Researcher: A proline, with a leucine beside it, marks the site on our target, a PAS domain-containing protein from Ferrovibrio. The binder is a 91-residue minibinder.

Target sequence: MKLDKPILQQLQAYWEVKRGDRPYPGREDIDPLELRFIIGHLILVDIELSPLRFRYRLFGTAIVQRQGFDMTGKYLDQHPWPELAAMAQQTYLEVIDSGKPALIRRRGLVNDGYVDHQSLILPLGHSRVEMLLSGVVFTPEAEQD

Starting binder: MDMNSPEYLDLLVRALRIAKDMRPGDEEAIDRIADIADELARRYIERHGASPEEGRKFAAAVIRDILRLYAAWFPGDPGEAEIEAIIRRMR

Modeller: Every structure and outcome here is computed, and none has experimental confirmation. That proline is target Pro32. The binder's third helix lies across it and reaches target Arg57, Leu58 and Thr61, while its first helix meets target Leu33 and Arg36.

Researcher: Binder Asp65, in the third helix, touches target Ile39 and hydrogen-bonds to the Gly40 backbone and to Thr61's backbone and side chain. Is binding gained or reduced with Asp65Leu?

Modeller: Predicted binding is greatly reduced, so the start remains the running best. The mutant has no reliable pose to inspect, but leucine's side chain cannot form those hydrogen bonds, which probably explains the loss.

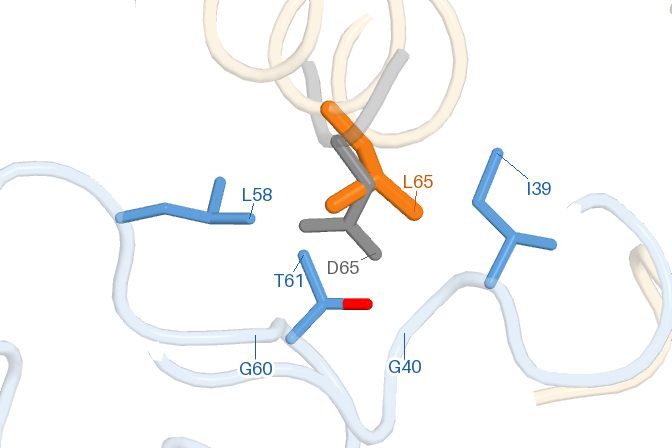
Asp65Leu, with the old side chain gray, the new one orange, and target Ile39, Gly40, Leu58, Gly60 and Thr61 blue. Throughout, dashed lines are the polar contacts of just the one model drawn; a bond that most other predictions lack is treated as absent in the text.

Researcher: Binder Leu12, in the first helix, rests against target Leu33 and Arg36. Characterise the outcome of Leu12Met.

Modeller: Essentially unchanged binding is predicted. Methionine meets target Ile39 instead, and contacts gained and lost elsewhere may cancel out.

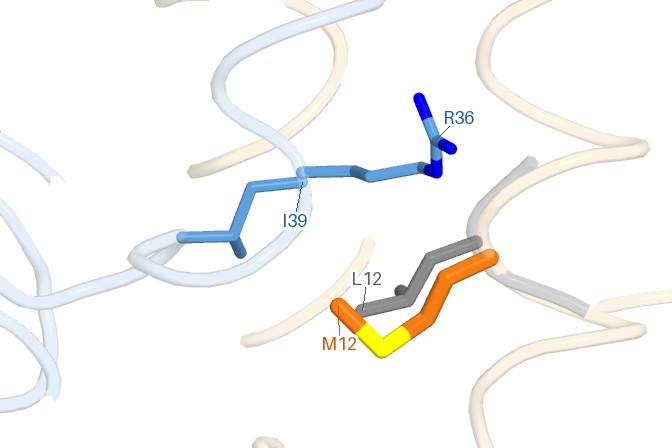
Leu12Met near target Arg36 and Ile39, with the old binder laid onto the new pose.

Researcher: Binder Ala61, in the third helix, touches target Thr61. Does Ala61Val compromise recognition?

Modeller: No, modelled recognition is unaffected. Valine meets the same threonine, so its extra bulk apparently adds little.

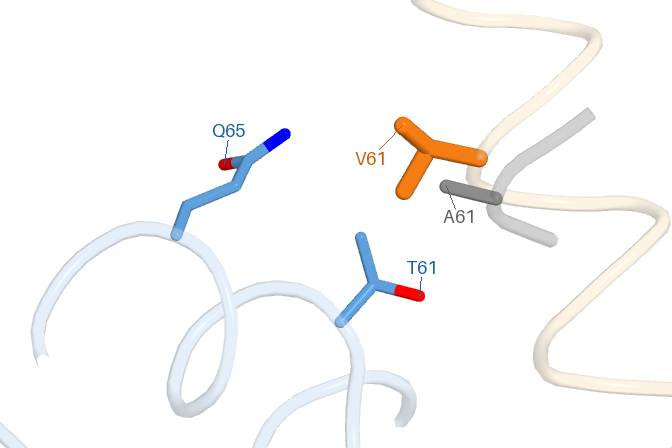
Ala61Val with target Thr61 and Gln65.

Researcher: Next door, binder Val62 only grazes target Ile39. Does Val62Leu leave binding intact?

Modeller: Yes, predicted binding is essentially untouched. Leucine settles against Ile39, but binder Leu12 loses its contacts and binder Asp65 its bond to target Gly40, perhaps offsetting the gain.

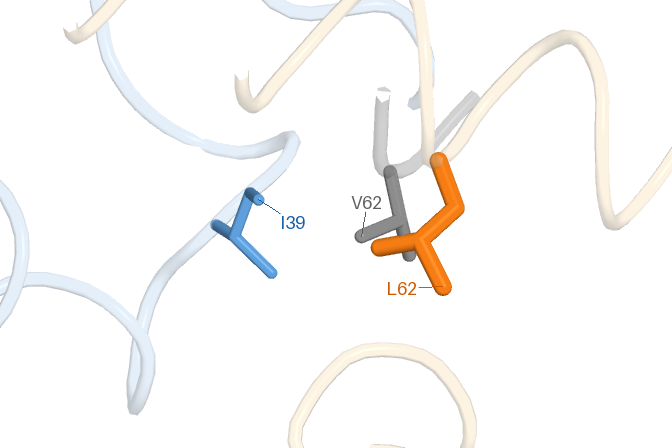
Val62Leu beside target Ile39.

Researcher: Binder Lys57, in the third helix, scarcely reaches target Gln65. Would you keep Lys57Ser or drop it?

Modeller: Either way; computed binding hardly shifts, so lysine stays. Serine makes no lasting target contact, and there was probably little to lose.

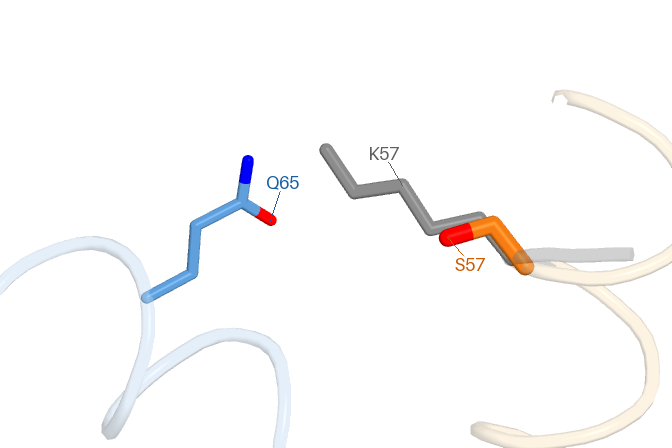
Lys57Ser with target Gln65.

Researcher: Binder Val13, in the first helix, sits against target Leu33. Is binding gained or reduced with Val13Trp?

Modeller: Neither; the prediction is about the same. Tryptophan still touches Leu33, and its much larger ring finds no new partner, which may be why.

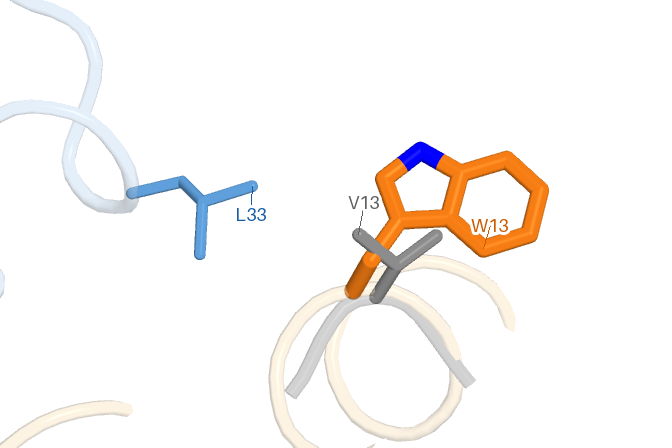
Val13Trp beside target Leu33.

Researcher: Binder Glu80, in the fourth helix, just brushes target Thr72. How would you characterise Glu80Thr?

Modeller: Binding is expected to stay level. Threonine has no consistent contact with the target, suggesting a peripheral position.

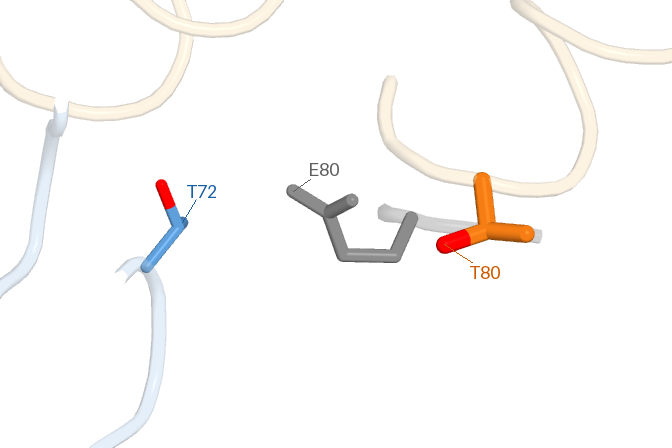
Glu80Thr with target Thr72.

Researcher: Back at binder Ala61, against target Thr61, does Ala61Ile compromise recognition?

Modeller: No, predicted recognition holds steady. Like valine, isoleucine touches Thr61, and a larger hydrophobic group seems to offer no advantage over alanine's methyl.

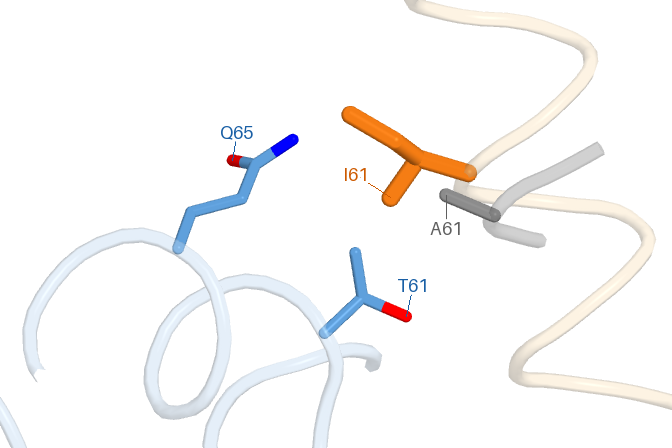
Ala61Ile with target Thr61 and Gln65.

Researcher: Does Lys57Tyr, replacing the binder lysine that skims target Gln65, leave binding intact?

Modeller: Yes, with almost no computed change. Tyrosine hydrogen-bonds to Gln65, but such a bond may merely replace one with water.

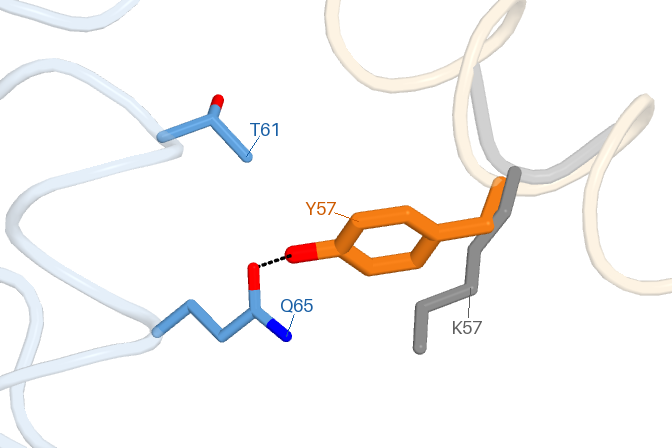
Lys57Tyr with target Thr61 and Gln65.

Researcher: Binder Ala71, late in the third helix, hydrogen-bonds through its backbone to target Arg57. Would you keep Ala71Leu?

Modeller: Predicted binding gives no reason to prefer it or avoid it, and alanine stays. Leucine retains the bond, as one might expect when the side chain takes no part in it.

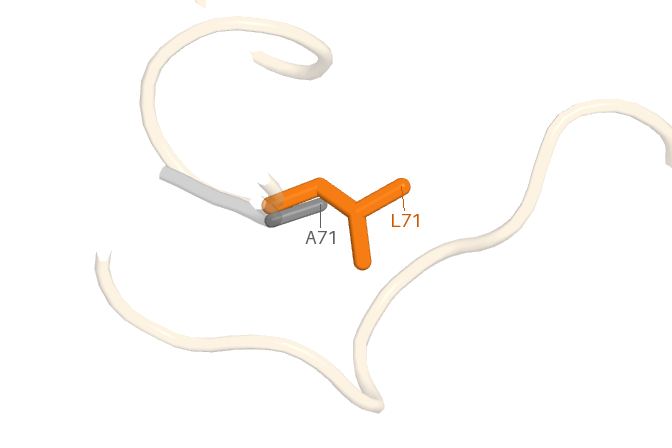
Ala71Leu, with no target residue near enough to draw.

Researcher: Ala61Arg puts a charge where the binder's alanine meets target Thr61. Is binding gained or reduced?

Modeller: Neither, according to the prediction. Arginine hydrogen-bonds to target Gln65 and the pose shifts, exchanging some contacts for others. This position appears to tolerate quite different side chains.

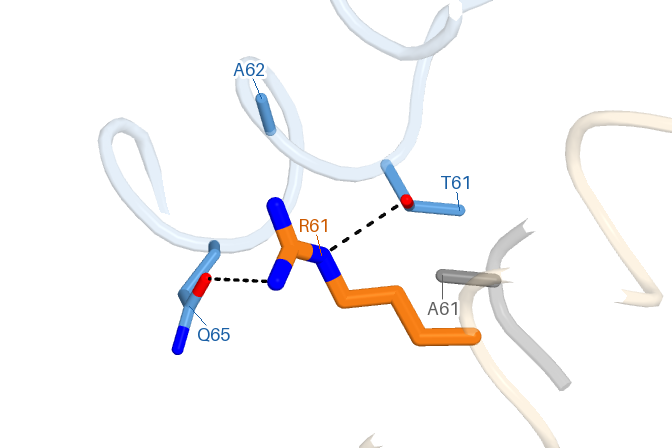
Ala61Arg with target Thr61, Ala62 and Gln65.

Researcher: Return to binder Asp65, which lies against target Ile39 and bonds to Gly40 and Thr61. Characterise the outcome of Asp65Phe.

Modeller: Impaired binding is predicted, and aspartate stays. The pose shifts, with the ring lying against target Ile39, Gly40, Leu58, Gly60 and Thr61 but making no hydrogen bonds. Together with the leucine mutant, this suggests that hydrophobic contact cannot replace a small polar group that satisfies the target's backbone.

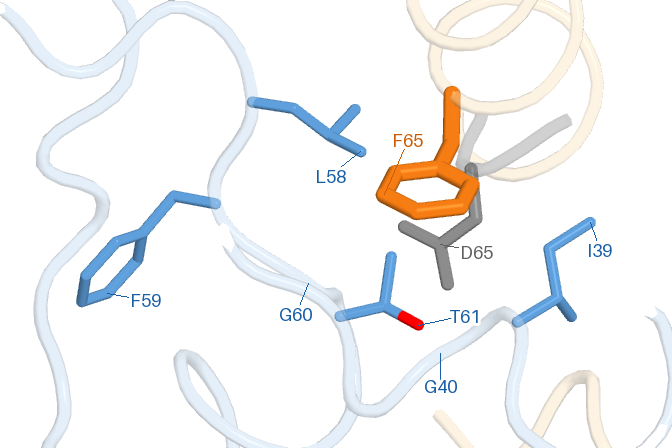
Asp65Phe among target Ile39, Gly40, Leu58, Phe59, Gly60 and Thr61.

Researcher: Binder Trp73 ends the third helix. It touches target Arg27, Ile30, Leu44 and Leu124, and hydrogen-bonds to the backbones of Arg27 and Ile30. Does Trp73Leu compromise recognition?

Modeller: No, predicted recognition improves greatly, and this mutant becomes the running best. Leucine keeps the contacts with target Arg27, Ile30 and Leu44 and adds Pro32, while giving up Leu124 and the hydrogen bonds. Binder Tyr70 and Phe74 also come against Pro32, although binder Ala72 loses its backbone bond to target Arg57.

Leucine probably fits this largely hydrophobic patch more comfortably than the bulky, rigid indole. Contact with Pro32 is unlikely to be the whole explanation, since Ala61Val and Ala71Leu also bring binder Trp73 and Phe74 onto it without predicted benefit.

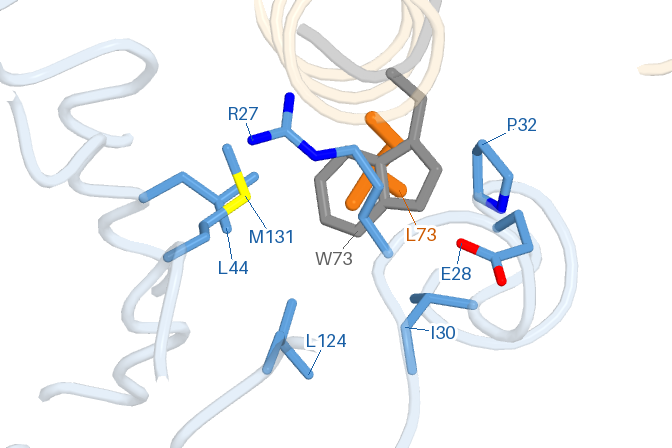
Trp73Leu among target Arg27, Glu28, Ile30, Pro32, Leu44, Leu124 and Met131.

Researcher: With Trp73Leu carried forward, binder Leu16 in the first helix touches target Leu33. Does Leu16Ile leave binding intact?

Modeller: Yes, modelled binding roughly matches the running best, which keeps leucine. Isoleucine also meets Leu33, so either branching pattern seems to serve.

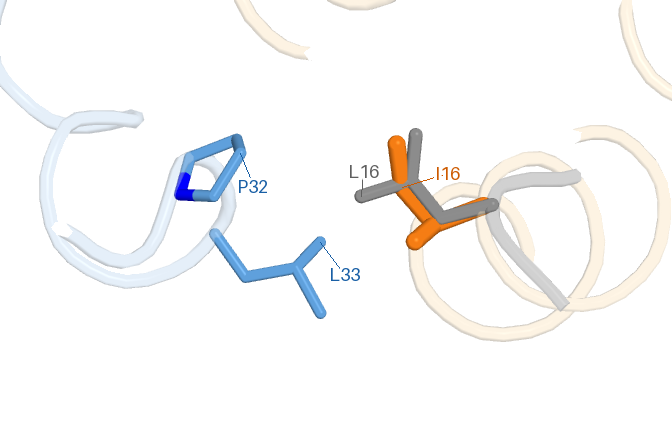
Leu16Ile with target Pro32 and Leu33.

Researcher: Binder Ile33, in the second helix, has no stable contact with the target. Would you keep Ile33Leu or drop it?

Modeller: Keep it; predicted binding improves, and it joins Trp73Leu in the running best. The new leucine has no stable target contact either, so direct contacts don't explain the gain.

Elsewhere, binder Leu12 gains target Ile39, and binder Leu16 gains target Pro32 and Arg36, while binder Met3, Asn4 and Ile66 lose contacts. Altered packing within the binder may adjust how the first helix meets the target.

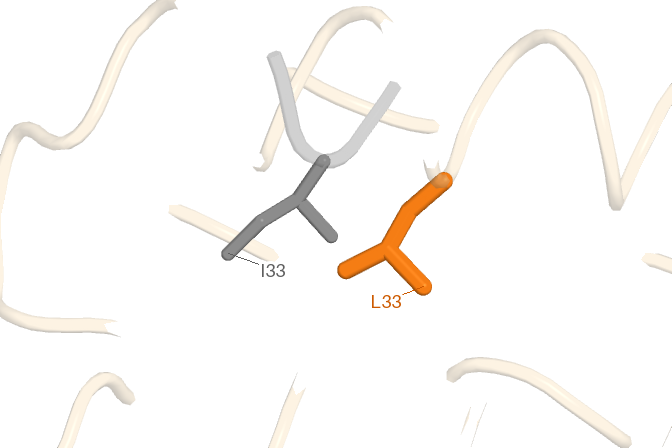
Ile33Leu, with no target residue close enough to show.

Researcher: In this running best, binder Leu9 in the first helix makes no persistent target contact. Is binding gained or reduced with Leu9Glu?

Modeller: Neither; computed binding is about level, so leucine stays. Glutamate lies against target Arg36 and forms a salt bridge with it, but binder Leu12 loses target Arg36 and Ile39. That exchange, or the cost of stripping water from the charges, could absorb any benefit.

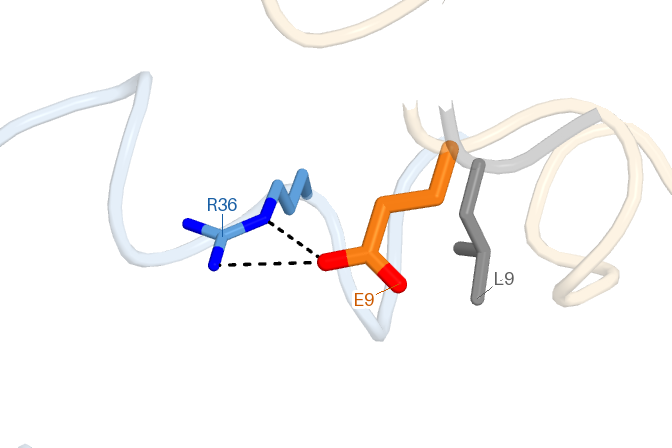
Leu9Glu with target Arg36.

Researcher: Binder Val13 still touches target Leu33. Characterise the outcome of Val13Leu.

Modeller: Predicted binding is practically unchanged, and valine stays. Leucine touches target Arg36 instead, apparently an even trade. As with tryptophan here, extra size brings no evident advantage.

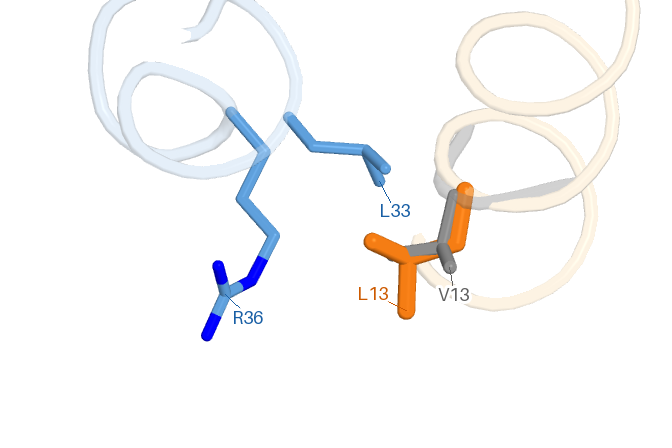
Val13Leu with target Leu33 and Arg36.

Researcher: Which design ranks best overall?

Modeller: The one carrying Trp73Leu and Ile33Leu. Its predicted binding is far better than the start's, and its interface is modelled with confidence.

Its sequence: MDMNSPEYLDLLVRALRIAKDMRPGDEEAIDRLADIADELARRYIERHGASPEEGRKFAAAVIRDILRLYAALFPGDPGEAEIEAIIRRMR

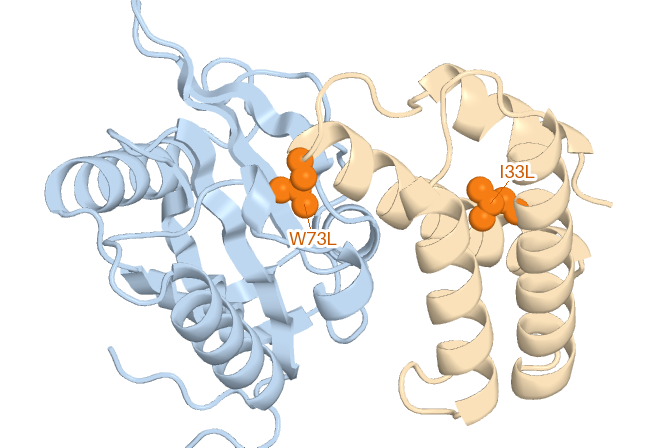
The whole final complex, with the target pale blue, the binder pale orange, and side chains that differ from the start as orange spheres.

Researcher: What does this target want from a binder?

Modeller: The predictions favor a third helix combining polar and hydrophobic anchors: aspartate at binder position 65, hydrogen-bonded to target Thr61, and leucine rather than tryptophan at 73, against target Arg27, Ile30, Pro32 and Leu44. In the model, binder Leu69, Tyr70 and Phe74 also gather around Pro32, while binder Arg68 and Lys20 form salt bridges with target Asp70 and Asp31 respectively, though no mutant tests their contributions.

Hydrophobic side chains at binder positions 12, 13 and 16 cover target Leu33, Arg36 and Ile39, with some freedom of shape. Away from the interface, leucine is favored over isoleucine at binder position 33.

The predictions argue against replacing binder Asp65 with a hydrophobic residue. They also offer little reward for extra bulk at binder positions 13, 61, 62 or 71, or for new polar contacts with target Gln65 or Arg36.